The target is the peptidase C3 domain of the human rhinovirus 1A genome polyprotein.

Target sequence: GPEEEFGRSILKNNTCVITTGNGKFTGLGIHDRILIIPTHADPGREVQVNGVHTKVLDSYDLYNRDGVKLEITVIQLDRNEKFRDIRKYIPETEDDYPECNLALSANQDEPTIIKVGDVVSYGNILLSGNQTARMLKYNYPTKSGYCGGVLYKIGQILGIHVGGNGRDGFSAMLLRSYF

Starting minibinder: MSAAERRKLNLEKAHKRINELYKRIEGKIGAKISAVVDQFESYLVVDKDGDIWAEIYENGKKIQHFLVILYYD

This is the structural model for those sequences.
Amino acid sequence: GPEEEFGRSILKNNTCVITTGNGKFTGLGIHDRILIIPTHADPGREVQVNGVHTKVLDSYDLYNRDGVKLEITVIQLDRNEKFRDIRKYIPETEDDYPECNLALSANQDEPTIIKVGDVVSYGNILLSGNQTARMLKYNYPTKSGYCGGVLYKIGQILGIHVGGNGRDGFSAMLLRSYF
Amino acid sequence: MSAAERRKLNLEKAHKRINELYKRIEGKIGAKISAVVDQFESYLVVDKDGDIWAEIYENGKKIQHFLVILYYD
């Protein structure tokens, strides 16, 4: 249906497998050569984009007004094909969302969509020893390899997956003003 | 270093200590452990569902309360 079609379009046109020194992650390209990844991917000066070595021209980590990590890192790639501009799908304000999906490119046999259910704005957690703000929580037993996965529902790109405890998963919330 | 910068550094140390203590308490339903790092006193509790919660106090006042997630996915 339309929701799966939206997710497949995002997987095809706006995700890639990013390899860094810390592993393989789903990356979300939002426009031009601008890619969003979890901060813990820690990209350095070069990454692989779908197995192709690519220079990182610029990299910055996002923080809220109180200086707390958002676990979102924005990088500019040197020579990748330009991404379709999807900024219009990123919400302006935080909210709760029923019946969301997680779209995964990395660490899967093939691009995969998982129904993760209802998503709530959660606030702060301590993620791997780092206070991290503006989480979105879903009651789904997420697992290793999911980080960077794109949390979405039809017409809205809500977040990128960053962690979980085997019962609940957490995404870093995306807001249009970040971009 | 200013006092504000030192406080921030000390709080970050307390966060890292909490992450280290997680391993001692993980899976032990109802368990409670605490530690003092500089001016911060931290308490970890494993709730009935197995989730680990941290409370951090400064001068007897709770300044932080959050769920502790040990690992990135």

Every structure and outcome described here was computed, and none was measured.

## Design 1: position 73

The first mutation was D to Q at position 73, the binder's last residue. D73 hydrogen-bonded to the target's T142, H161, G145 and G164 and lay against K143 and G163. The modelled interaction got weaker. Glutamine kept those partners and added backbone bonds to target Y146, C147 and V162, so the local contacts did not explain the drop.

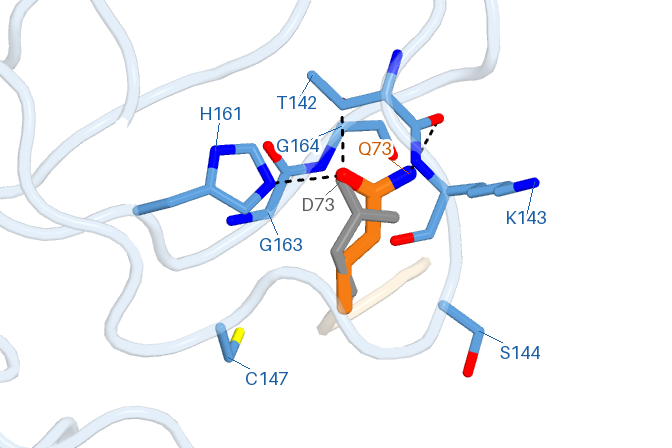
D (gray) to Q (orange) at position 73, with target residues including T142, C147 and H161 in blue. Only one of the repeated predictions is pictured each time, with dashes for its possible hydrogen bonds; some don't hold up in repeat predictions, and the text doesn't count them.

## Design 2: position 73

D to I at position 73 replaced the same aspartate, whose side chain bonded to target T142 and H161. This design underperformed the start in silico. Isoleucine reached those residues only through its backbone, and its nonpolar side chain may have been a poor match for target K143, S144 and N165.

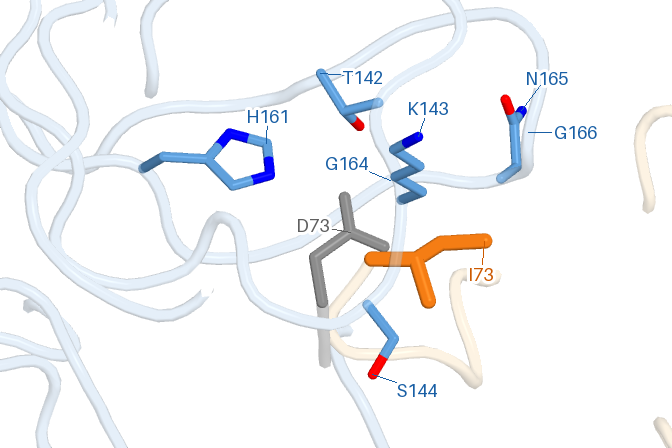
D to I at position 73, among target T142, K143, S144 and H161.

## Design 3: position 49

D to Y at position 49 changed a loop residue whose backbone bonded to target R167. The design was predicted to bind worse than the start. Tyrosine rested against R167 without that bond, and removing a negative charge near the arginine may also have hurt.

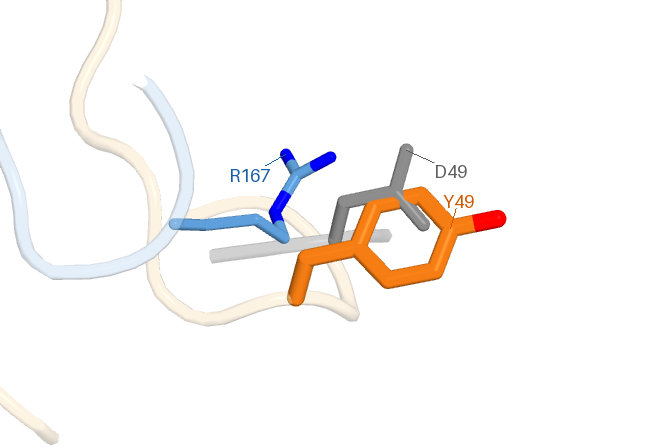
D to Y at position 49, beside target R167.

## Design 4: position 50

G to Y at position 50 put a ring on the binder's third strand, where glycine only grazed target R167. Predicted binding was about unchanged. Y50 bonded to R167 through its backbone, suggesting that the ring fitted but added little.

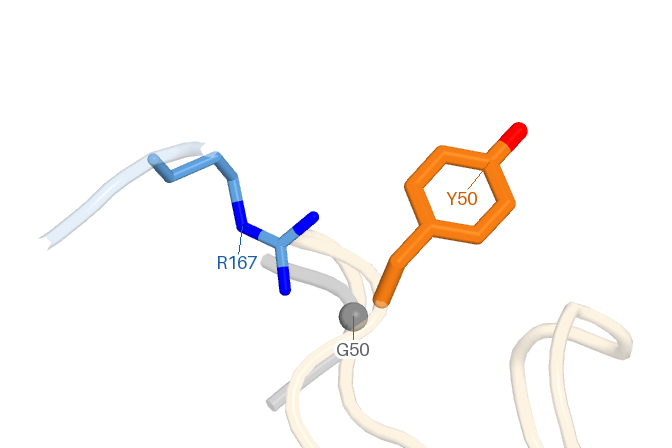
G to Y at position 50, beside target R167.

## Design 5: position 73

D to T at position 73 removed the side-chain carboxylate that bonded to target T142 and H161. The design roughly matched the start in silico. Threonine held both through its backbone and also bonded to target G164, so a small polar residue was apparently an adequate substitute.

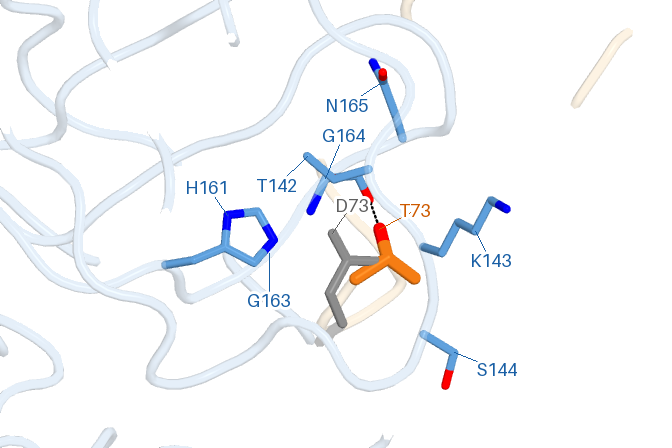
D to T at position 73, with target T142, H161 and G164.

## Design 6: position 69

I to K at position 69 altered the binder's fourth strand. I69 nestled among target I125, L127, G164, N165 and F170, while its backbone paired with L126 and S128. Predicted binding got worse. No reliable bound arrangement emerged, but a charge would probably be costly to bury in this largely hydrophobic site.

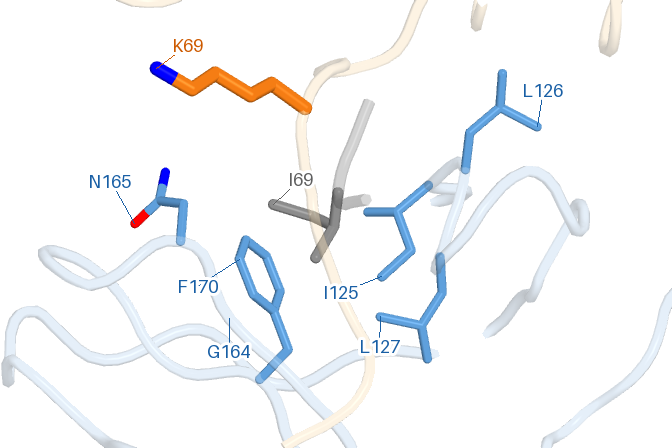
I to K at position 69, with target I125, L127 and F170.

## Design 7: position 18

I to W at position 18 enlarged a residue in the first helix that touched target L126. The mutant underperformed in silico. Its placement on the target was uncertain, so crowding by the bulky indole is only a guess.

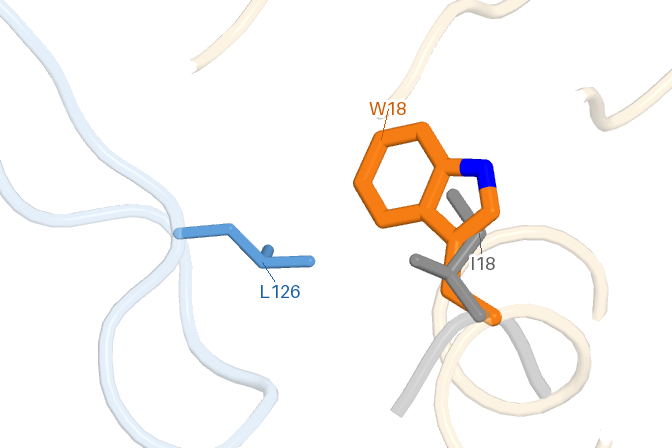
I to W at position 18, with target L126.

## Design 8: position 15

H to I at position 15 replaced a helix residue lying against target L126 and Q131. The modelled interaction weakened, leaving the start as the current lead. Isoleucine kept only L126, and binder K16 lost its bonds to target G129 and N130. Histidine may have helped to seat this helix.

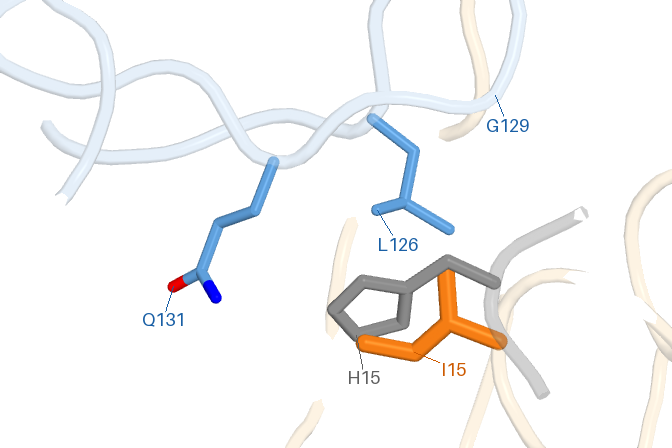
H to I at position 15, near target L126, G129 and Q131.

## Design 9: position 66

F to L at position 66 removed a fourth-strand aromatic ring that contacted target I125 and L126. This design was predicted to bind better and became the current lead. Leucine kept L126 and traded I125 for target N124 and Q131. A smaller aliphatic side chain probably fitted this surface more comfortably than a flat ring.

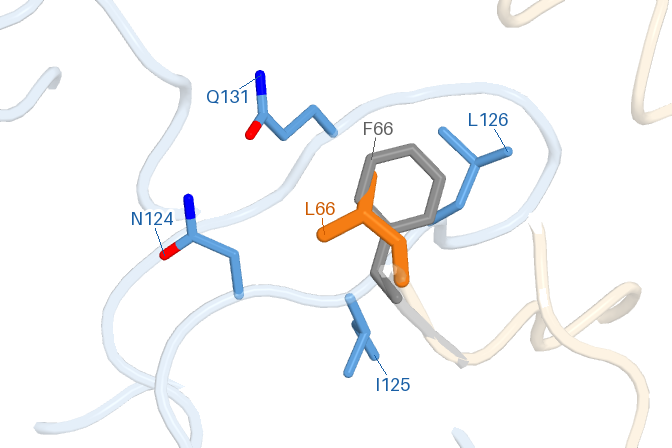
F to L at position 66, with target N124, I125, L126 and Q131.

## Design 10: position 15

On the L66 lead, H to Q at position 15 swapped the ring touching target L126 and Q131 for an amide. The result underperformed the current lead in silico. Like isoleucine, glutamine retained only L126, which suggests that neither polarity nor hydrophobicity alone could replace histidine's shape.

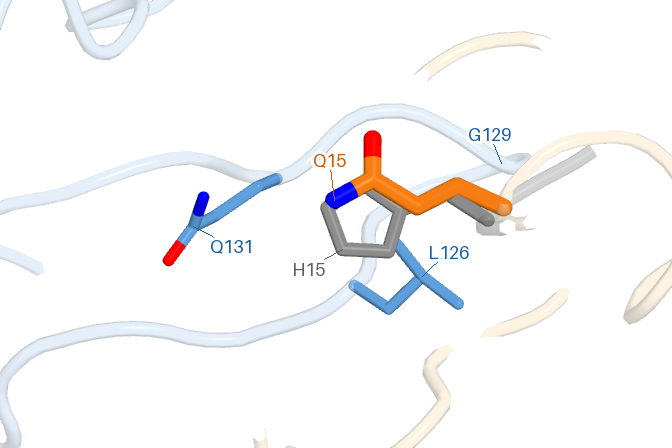
H to Q at position 15, near target L126, G129 and Q131.

## Design 11: position 73

D to Y at position 73 put an aromatic residue where aspartate bonded to target T142 and H161. The modelled interaction stayed about as strong, and D73 was retained. Tyrosine made backbone bonds to both, and binder Y71 gained one to target G164. That may have offset the contacts binder K16 lost with target G129 and N130.

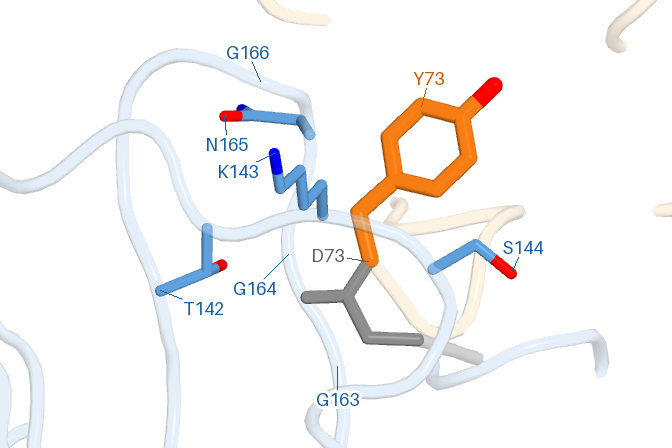
D to Y at position 73, among target K143, S144, G164 and N165.

## Design 12: position 69

I to Q at position 69 put a neutral polar group where isoleucine met target I125, L127 and F170. The design was predicted to bind far worse. Q69 merely brushed target N165 and lost its backbone pairing, while binder L70 took over contacts with target I125, L127 and S128. The strand seems to have shifted to keep a hydrophobic residue in that site.

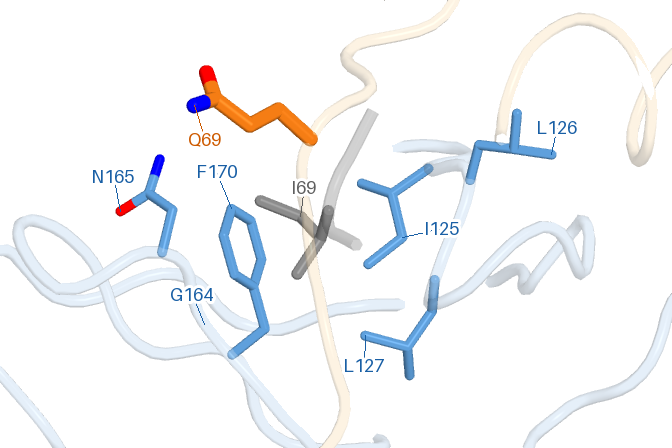
I to Q at position 69, with target I125, L127, N165 and F170.

## Design 13: position 66

L to I at position 66 moved the branch point of a side chain touching target N124, L126 and Q131. It outperformed the current lead in silico and replaced it. Isoleucine kept those partners and added target I125, which binder L67 now reached too, although binder I18 and V68 loosened from target L126. Beta-branched residues favor strands, which may have helped alongside the fit.

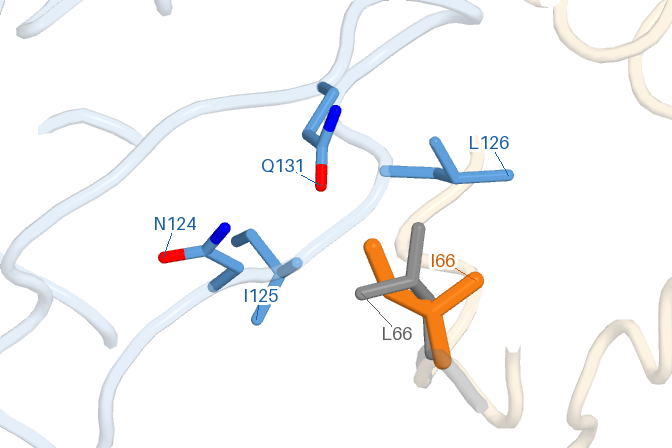
L to I at position 66, with target N124, I125, L126 and Q131.

## Design 14: position 18

I to M at position 18 changed a residue that by now only skimmed target L126. The modelled interaction got slightly stronger, and M18 was carried forward with I66. Methionine had no consistent target contact, but binder V68 regained target L126 and the backbone of binder G50 bonded to target R167. Any benefit was probably indirect, with a flexible chain perhaps settling where tryptophan could not.

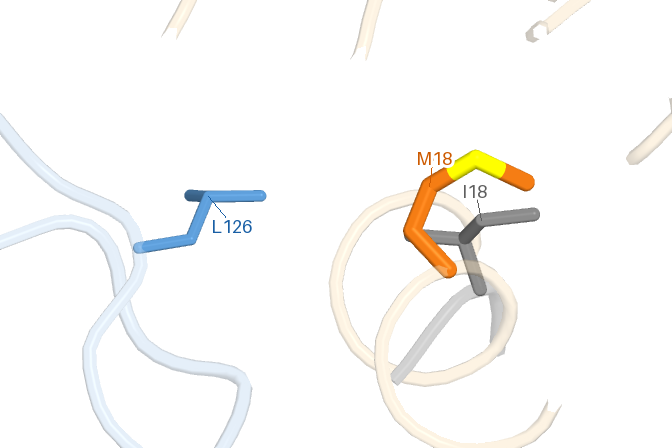
I to M at position 18, with target L126.

## Design 15: position 73

D to Q at position 73 came up again, now alongside I66 and M18, with aspartate still bonded to target T142 and H161. Predicted binding hardly moved, and D73 stayed. Glutamine again added backbone bonds to target Y146 and C147 without benefit. Unlike in design 1, no contacts were lost elsewhere, which may explain the milder result.

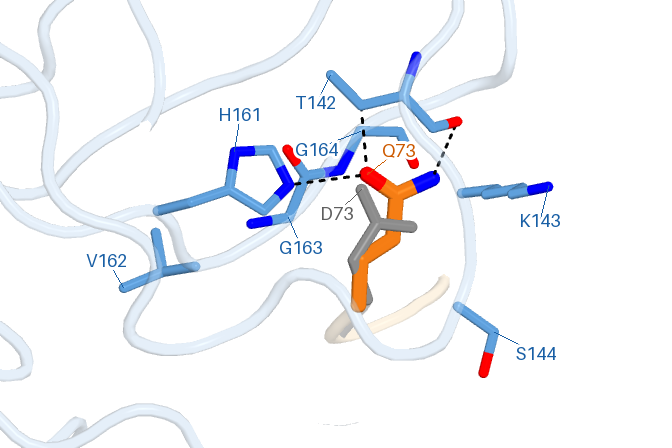
D to Q at position 73, among target T142, S144, H161 and V162.

## Design 16: position 19

N to S at position 19 shortened a helix residue that lay against target S128 and G129 and bonded to the G129 backbone. The design was about level with the current lead in silico and was not adopted. Serine kept the hydrogen bond alone, so the extra packing apparently mattered little.

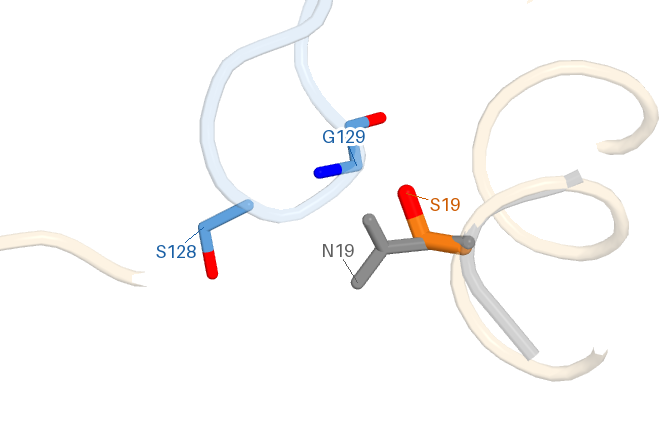
N to S at position 19, beside target S128 and G129.

## Design 17: position 50

G to D at position 50 added a charge where the glycine backbone bonded to target R167. The modelled interaction became much weaker. That bond survived, and the contacts offered no clear cause. Binder D51 already sat near target D168, so another acid between binder D49 and D51 may have brought repulsion that neutral tyrosine avoided.

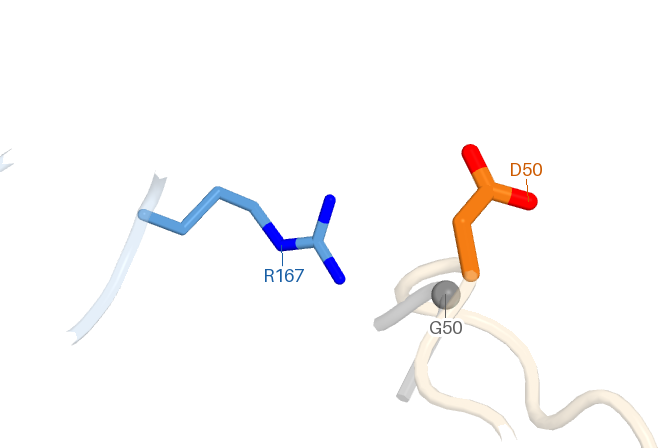
G to D at position 50, beside target R167.

## Design 18: position 15

H to Q at position 15 was repeated on the current lead, where histidine rested only against target L126. Predicted binding was far worse. Glutamine left L126 and scarcely reached target Q131, while binder K16 lost target G129 and N130, and binder N19 lost target S128. This again suggested that histidine helped position the helix.

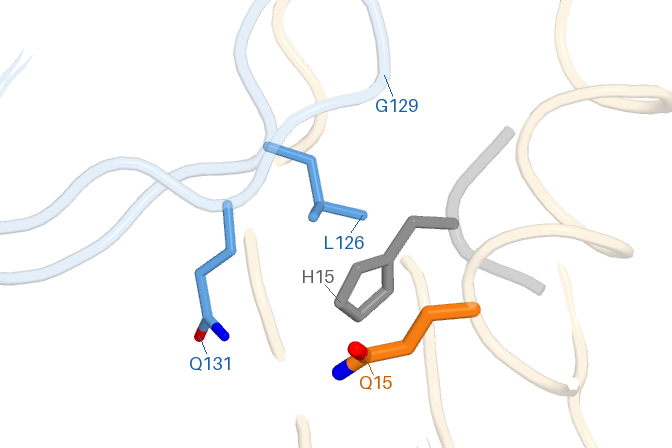
H to Q at position 15, with target L126, G129 and Q131.

## What the predictions favor

The best design was design 14, combining F to I at position 66 with I to M at position 18. It was predicted to bind far better than the start, with a confidently modelled interface.

Final sequence: MSAAERRKLNLEKAHKRMNELYKRIEGKIGAKISAVVDQFESYLVVDKDGDIWAEIYENGKKIQHILVILYYD

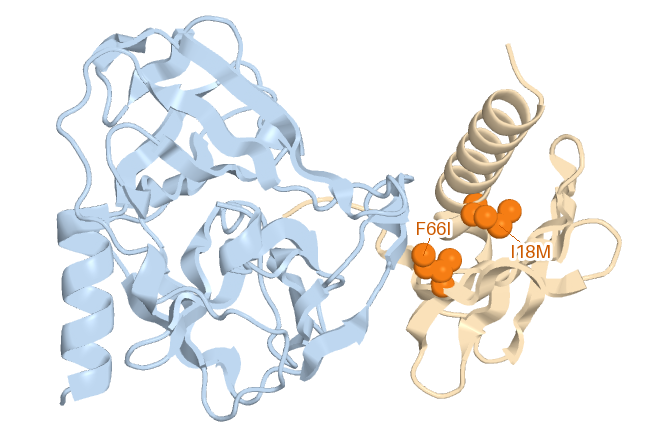
The whole final complex, with the target pale blue, the binder pale orange and the changed side chains M18 and I66 as orange spheres.

The predictions favor a binder strand that pairs, through L67 and I69, with the backbone of target L126 and S128. Its side chains should be hydrophobic, with I69 against target I125, L127 and F170, and L67 against target Y122, I125 and F170. At position 66, isoleucine was preferred to leucine, and leucine to phenylalanine.

On the binder's helix, they favor H15 against target L126, with polar residues at 16 and 19 bonding to target N130 and G129, and give methionine a slight edge at 18. At the binder's tail, Y72 lay against target H40 and L127, and D73 bonded to target T142 and H161. Some replacements at 73 were tolerated, but none improved predicted binding, even with extra hydrogen bonds.

The predictions argue against polar or charged residues at binder position 69, isoleucine or glutamine at 15, tryptophan at 18, tyrosine at 49, aspartate at 50 and isoleucine at 73.